User: The target is the bacterial ribonuclease VapC: MAHARLRCSASASRTGQSRANHPRRPRRGPGRVSLYVDSSALLKRYIDEPGSAAAVEWLESDSDLITGRHTLVEVRRNLARLLRAPELARVKRAFGADLGSFGIVELDAATCELAATIAETSRVRSLDALHLGAAHRVGGSAIGFLTFDLLQAQAARALGFSVVGA

The starting design is an 83-residue minibinder: REEEDEAARASRRDALEFMRAIYKRFFNRMREGGDFELAREVSDAFDELLRGGGSAEARADFIDSITDLFERHQRRQRRRRRR

Structure prediction before any mutation:
Amino acid sequence: MAHARLRCSASASRTGQSRANHPRRPRRGPGRVSLYVDSSALLKRYIDEPGSAAAVEWLESDSDLITGRHTLVEVRRNLARLLRAPELARVKRAFGADLGSFGIVELDAATCELAATIAETSRVRSLDALHLGAAHRVGGSAIGFLTFDLLQAQAARALGFSVVGA
Amino acid sequence: REEEDEAARASRRDALEFMRAIYKRFFNRMREGGDFELAREVSDAFDELLRGGGSAEARADFIDSITDLFERHQRRQRRRRRR
């Protein structure tokens, strides 16, 4: 029950405890800041890589976290490639619990058509284009897009997203 | 100062070239499918994007609009097949 975090979070940092090492995006009206998370950014929570500290800060922000249905496949595959028992079992369980609190965008025909067109007209990889298409299904120019991939970030900015991470 | 303004204009041009490429593909898809009214609506949405100066918000709104128009196109195509 405590894992449903799609509502407005009240943890906006209006107290005097600033995080001096990263810029905070301006806070939003109640309950409406959404952050789309691509698979490689989410993976950084579970695997120590360059950018993991920043990824965790964004993932623990007050944003409503959203990702595409295909993130399940991408993260599970990478965890299985990178980890062995018993750590693999523990981390898969943590990922499943975390994903249960995300809003999930299903990949319908309109999403895939937009993604295909993005892939035809930019240099992003097909799965990255699917994340961009899925993010548009959430709607609104106020949605954030968390990625650390420079080509995906460039395409996301061109599509009108606010990009964080990269 | 002029270098910063030129970099901003170049970035806007690149984003609008990307929007134009996306526009052309949706426009052609709808026209080839016989949905000339919807193709015109896609063209009108792109014209509105250009009139508005092509801001990030306007680009996102344009993509949302053409995605909605594509959903209408799909519904029309399914009805035609089921007749």

How does it sit on the target?

Model: The structures are computed, and each effect on binding is a judgement from the modelled interface, with nothing measured. The binder uses its first and third helices, and every residue numbered above 100 here is the target's.

On helix 1, F18 rests among T121, S122, A155, A158 and L159, while R25 and R29 form salt bridges with E120 and E113. On helix 3, I63 lies against L114, H136 and L159, R59 hydrogen-bonds to the backbone of R157 and A158, and E71 pairs with R137.

User: The first trial is I22→P/Q74→S. I22 rests on T117, and Q74 grazes A109 and A110. What happens?

Model: It is predicted to bind far worse, with no reliable placement on the target. Proline may distort helix 1, though the two edits cannot be separated. The starting design remains the running best.

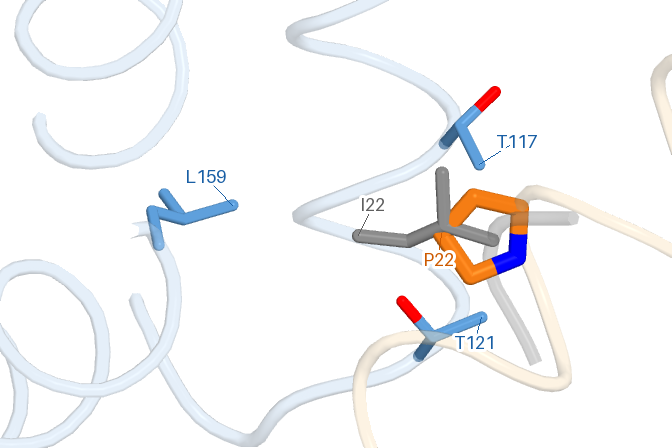
I22→P laid onto the earlier design's pose near target T117, T121 and L159, with the old side chain gray, the new one orange and target residues blue. Only one of the repeated predictions is pictured each time, with dashes for its possible hydrogen bonds; the text follows the consensus of the predictions, so the two can differ.

User: What about S11→E/A60→S? S11 has no steady partner, and A60 touches S141.

Model: This pair is predicted to bind better and becomes the running best. E11 forms a salt bridge with R157, and S60 hydrogen-bonds to the backbone of S141. Serine adds a hydroxyl with little bulk, which probably suits this loop, but either edit could supply the gain.

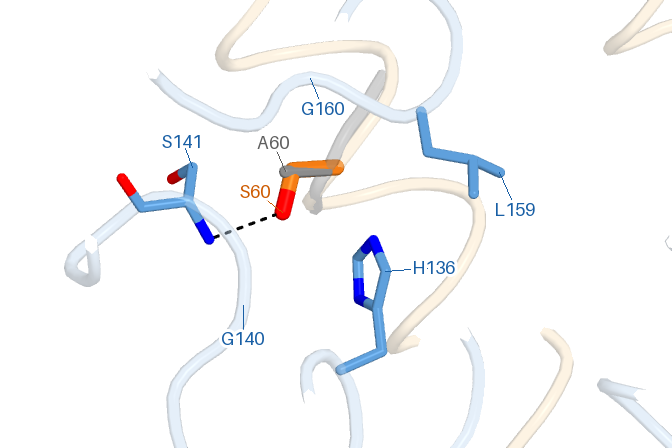
A60→S beside target H136, G140 and S141.

User: In A15→G/F18→N, A15 touches A158, and F18 sits among I118, T121, S122, A155, A158 and L159. How does it fare?

Model: Predicted binding is far worse. Both new residues only skim the target, the E11 salt bridge goes, and R25 loses some packing. A small polar asparagine probably cannot cover this largely nonpolar patch, and glycine may loosen the helix.

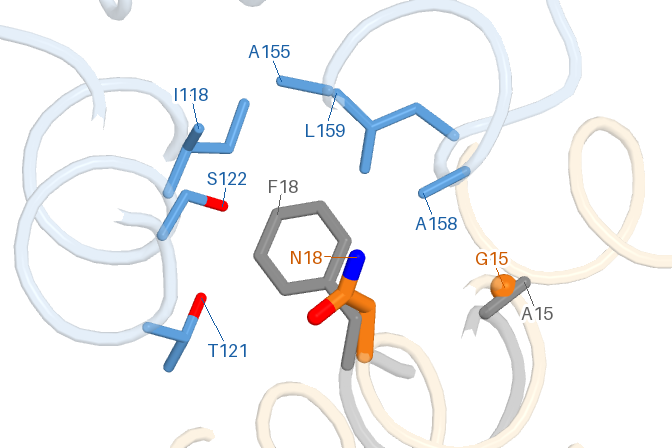
F18→N and A15→G near target I118, A155, A158 and L159.

User: And R29→L/S60→A? R29 pairs with E113, and S60 bonds to the S141 backbone.

Model: The variant is predicted to bind worse. L29 still touches E113, and A60 touches S141 and G160, but neither side chain can make the old polar bond. R25 picks up a salt bridge to E113, while E11 loses its own. The net loss of polar links is a likely cause.

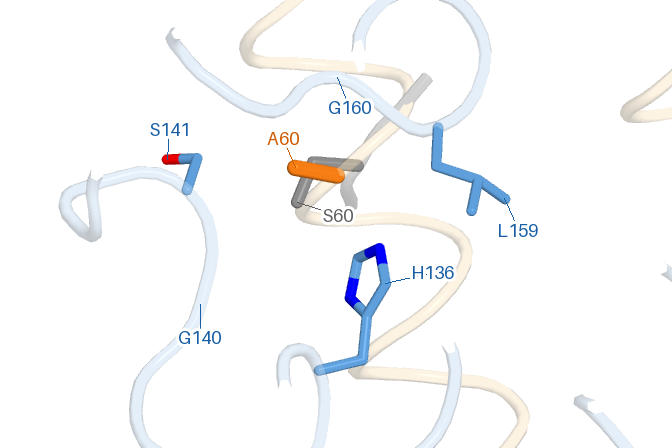
S60→A beside target S141 and G160.

User: S60→A/I63→V alters that serine along with I63, which lies on L114, H136 and L159. What follows?

Model: Binding is expected to be worse. A60 touches only G160, and the shorter V63 keeps L114 and H136 but misses L159. The lost hydrogen bond, the thinner packing or both could be responsible.

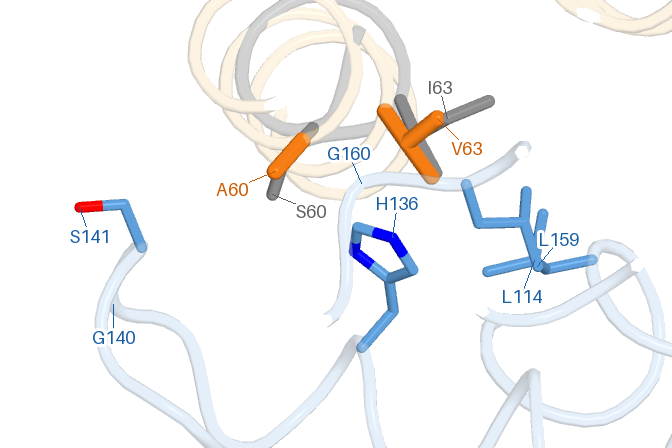
S60→A and I63→V near target L114, H136, S141 and L159.

User: Next is R25→H/S60→T. R25 lies along T117 and T121 and pairs with E120, while S60 holds the S141 backbone.

Model: This is predicted to bind worse. H25 hydrogen-bonds to E113 and gives up E120, probably because histidine is shorter and mostly uncharged. T60 makes a backbone hydrogen bond with H136 but loses S141, so a hydroxyl alone does not preserve that link.

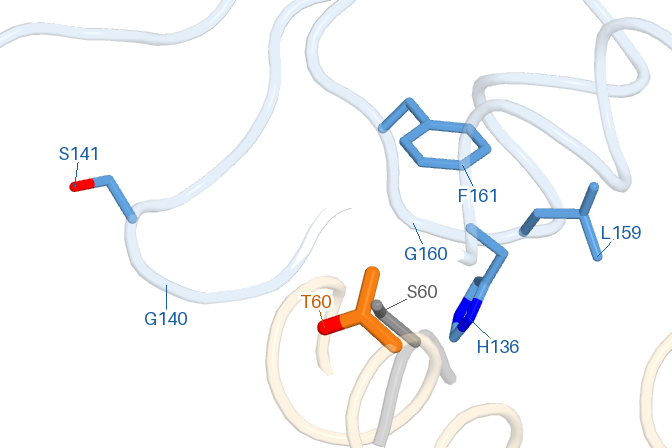
S60→T near target H136, G140 and S141.

User: What of R29→Y/E57→Y? R29 has its salt bridge to E113, and E57 just brushes S141.

Model: The prediction is far worse binding, with no dependable pose. Two bulky rings replace charged side chains, so crowding or the missing salt bridge may be to blame.

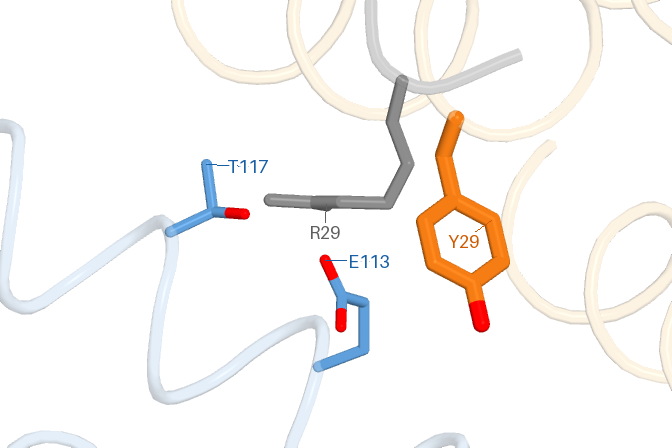
R29→Y near target E113 and T117.

User: In E11→A/A56→I, E11 pairs with R157 and A56 touches G160. What comes of it?

Model: It is predicted to bind far worse. A11 has no steady contact, I56 still touches only G160, and R59 stops packing against A158. Besides the lost charge pair, a branched nonpolar side chain may sit poorly against the loop's backbone.

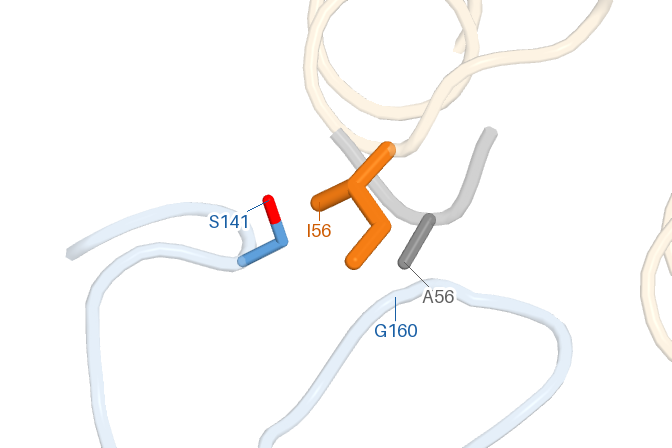
A56→I beside target S141 and G160.

User: How about F26→Y/A56→Q? F26 lies on E113 and T117, and A56 on G160.

Model: These edits are predicted to bind better, and both enter the running best. Y26 keeps the ring's packing and adds a hydrogen bond to the backbone of L114. Q56 bonds to the backbone of G160 and F161. Each seems to add a polar link without sacrificing contact, though their shares are unknown.

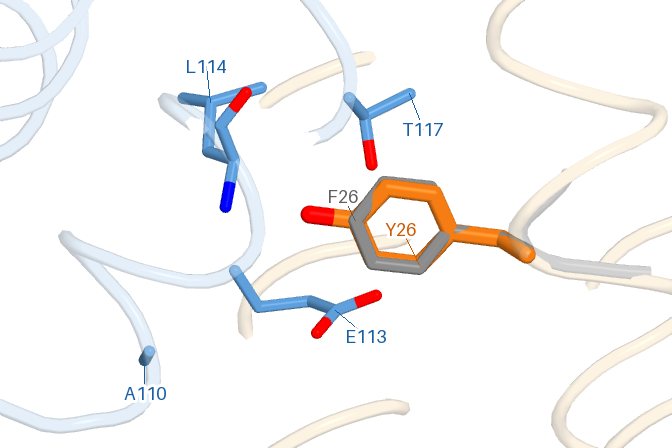
F26→Y against target E113, L114 and T117.

User: Then E57→G/D64→E. E57 grazes S141, and D64 touches and hydrogen-bonds to H136.

Model: Predicted binding is about the same, so the running best stands. G57 still grazes S141, E64 has no steady partner, and a backbone bond between S60 and H136 disappears. These links to H136 appear dispensable here.

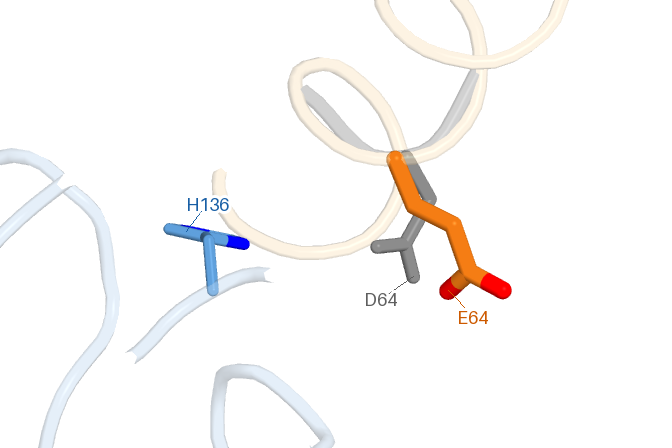
D64→E near target H136.

User: What does A21→D/R59→K do? A21 touches T121, and R59 bonds to the backbone of R157 and A158.

Model: The design is predicted to bind far worse. D21 still touches T121. K59 lies against A158 and L159 without the hydrogen bonds, and Q56 trades its bond to F161 for one to S141. Arginine's broad tip may bridge backbone carbonyls better than lysine can, though aspartate near the acidic E120 could also hurt.

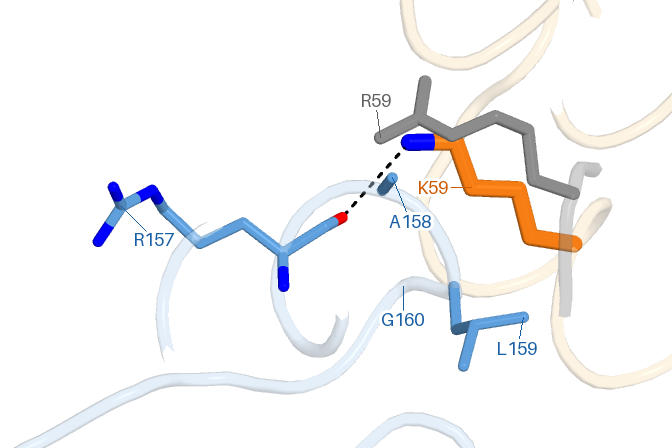
R59→K near target R157, A158 and L159.

User: And I22→N/S60→Y? I22 rests on T117, and S60 bonds to H136 and S141.

Model: Far worse binding is predicted, and the binder finds no convincing position. Tyrosine is probably too large for serine's place by the loop, and asparagine gives up a nonpolar contact. Either might suffice.

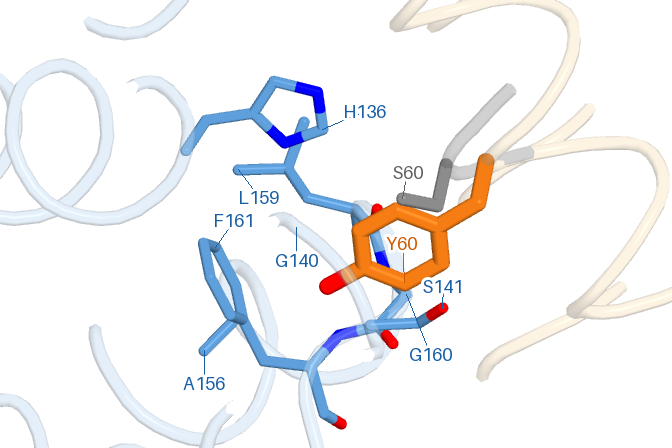
S60→Y laid onto the earlier design's pose near target H136, S141 and G160.

User: R25→L/I63→A changes R25, which touches T117 and T121 and pairs with E120, and I63, which covers L114, H136 and L159. What is the result?

Model: It is predicted to bind far worse, with no trustworthy pose. Losing a salt bridge on one helix and most of a nonpolar side chain on the other plausibly loosens both.

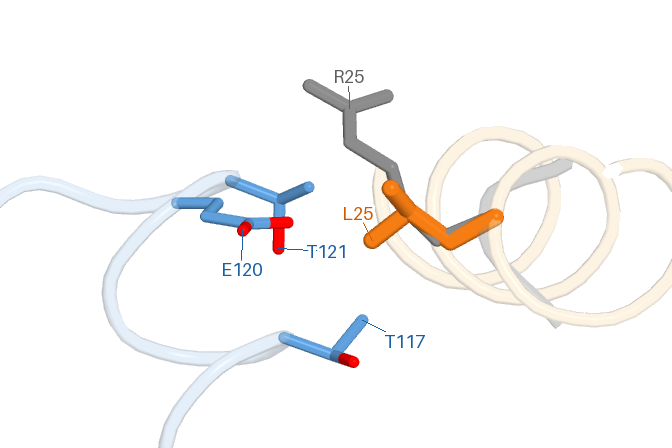
R25→L laid onto the earlier design's pose near target T117, E120 and T121.

User: What about A21→P/I63→V? A21 touches T121, and I63 lies on L114, H136 and L159.

Model: This is predicted to bind better and becomes the running best. P21 stays on T121, V63 keeps H136 and L159, and F70 gains A109. Yet E11 loses its salt bridge and F18 leaves I118 and T121, so the contacts do not explain the gain. Proline usually strains a helix, and valine also appeared in a poorer variant alongside S60→A, so neither is a general recipe.

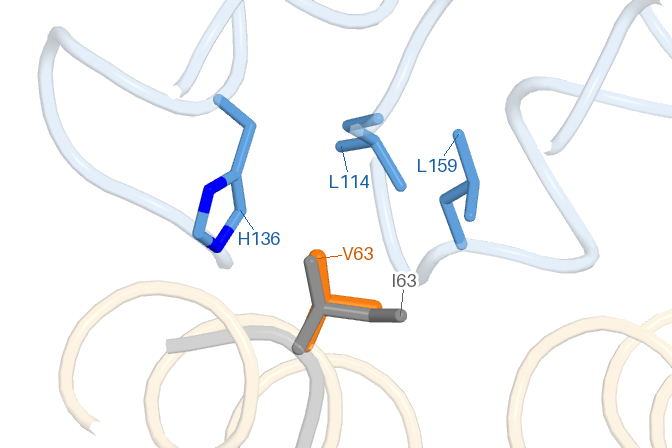
I63→V near target L114, H136 and L159.

User: In E41→Q/L69→I, neither old residue steadily touches the target. How does it do?

Model: Binding is expected to be essentially unchanged, and the edits are not kept. Neither new residue makes steady contact, as fits conservative changes outside the interface.

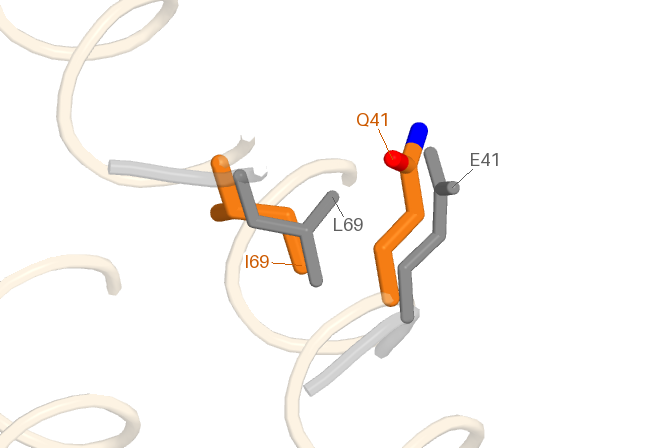
E41→Q and L69→I, with no target residue close enough to draw.

User: And R59→M/S60→L? R59 bonds to the backbone of R157 and A158, and S60 to that of S141.

Model: The pair is predicted to bind worse. M59 only skims A158, L159 and G160, L60 lies on G160 and F161, and V63 shifts from L159 to L114. Nonpolar packing apparently cannot replace the hydrogen bonds here.

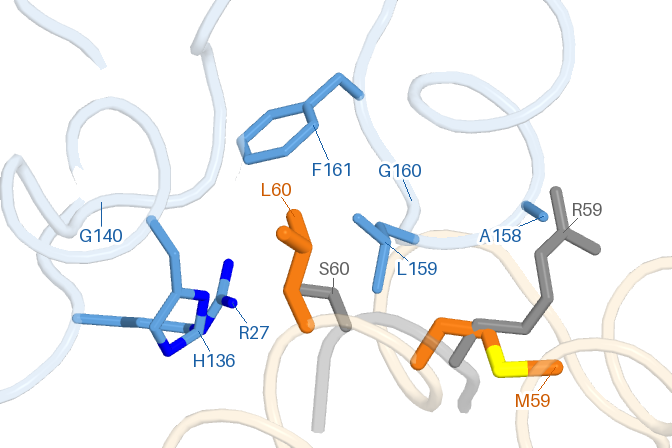
S60→L and R59→M near target A158, L159, G160 and F161.

User: What happens with R25→K/F70→Y? R25 pairs with E120 beside T117 and T121, and F70 covers A109, A110 and E113.

Model: Predicted binding is about level, leaving the running best as it is. K25 keeps the E120 salt bridge, and Y70 stays on A110 and E113. A long positive side chain and an aromatic ring seem to be enough at these sites.

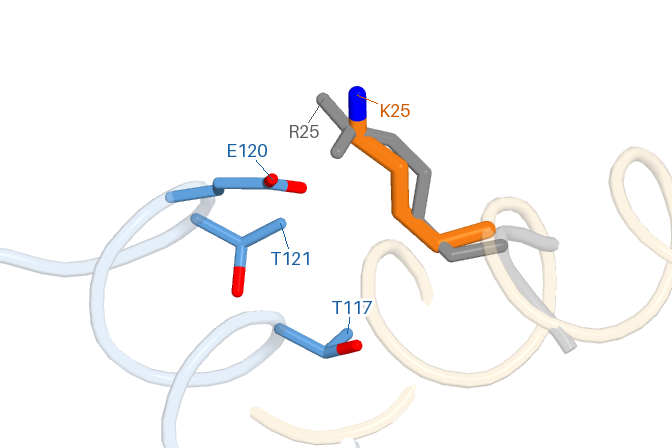
R25→K near target T117, E120 and T121.

User: F18→M/R29→Y replaces F18, on S122, A155, A158 and L159, and R29, paired with E113. How does that fare?

Model: It is predicted to bind far worse. M18 contacts I118, A155, A158 and L159, but Y29 has no steady partner. Both variants with Y29 do very poorly, which suggests the salt bridge matters, though flexible methionine may also fit less well than a ring.

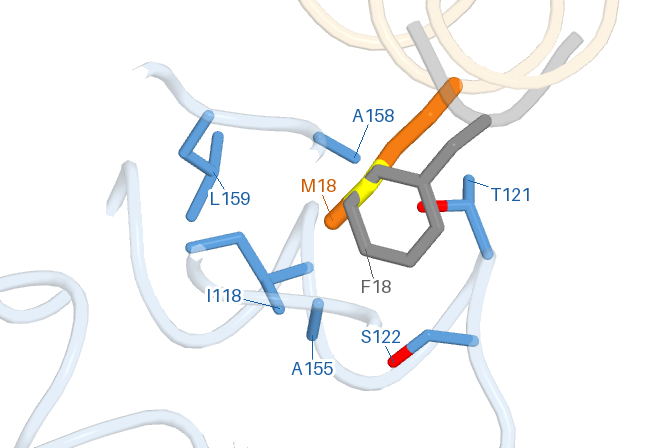
F18→M among target I118, A155, A158 and L159.

User: Which design is best overall, and what does this target want?

Model: The best carries S11→E/A21→P/F26→Y/A56→Q/A60→S/I63→V: REEEDEAARAERRDALEFMRPIYKRYFNRMREGGDFELAREVSDAFDELLRGGGSQEARSDFVDSITDLFERHQRRQRRRRRR

It is predicted to bind far better than the start, with a confidently modelled interface.

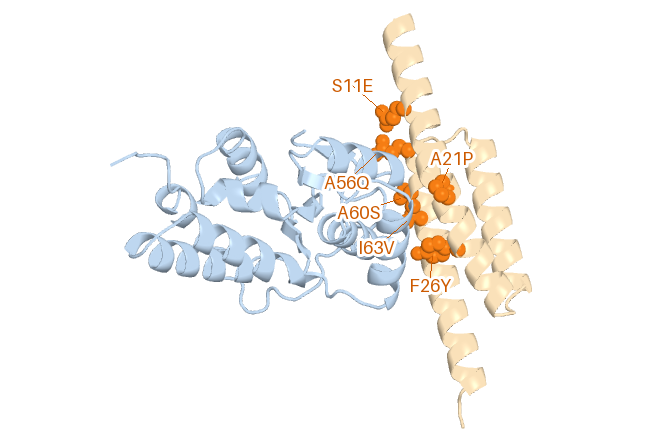
The whole final complex, with the target pale blue, the binder pale orange and side chains that differ from the start as orange spheres.

Because the edits come in pairs, individual preferences are inferences. The predictions favor nonpolar cover from the binder: phenylalanine at 18 over A158 and L159, isoleucine at 22 on T117, and valine or isoleucine at 63 against H136 and L159. They also favor a long positive residue at 25 for E120 and arginine at 29 for E113. Position 70 accepts either phenylalanine or tyrosine.

The target's exposed backbone appears to want well-placed hydrogen bonds: tyrosine at 26 for L114, glutamine at 56 for G160 and F161, arginine at 59 for R157 and A158, and a small serine at 60 for S141. The bonds from binder positions 11 and 64 look less essential.

The predictions argue against bulk at 60, nonpolar replacements at 56 or 59, losing the positive charge at 25 or 29, proline at 22, and small or polar residues at 18, 22 and 63.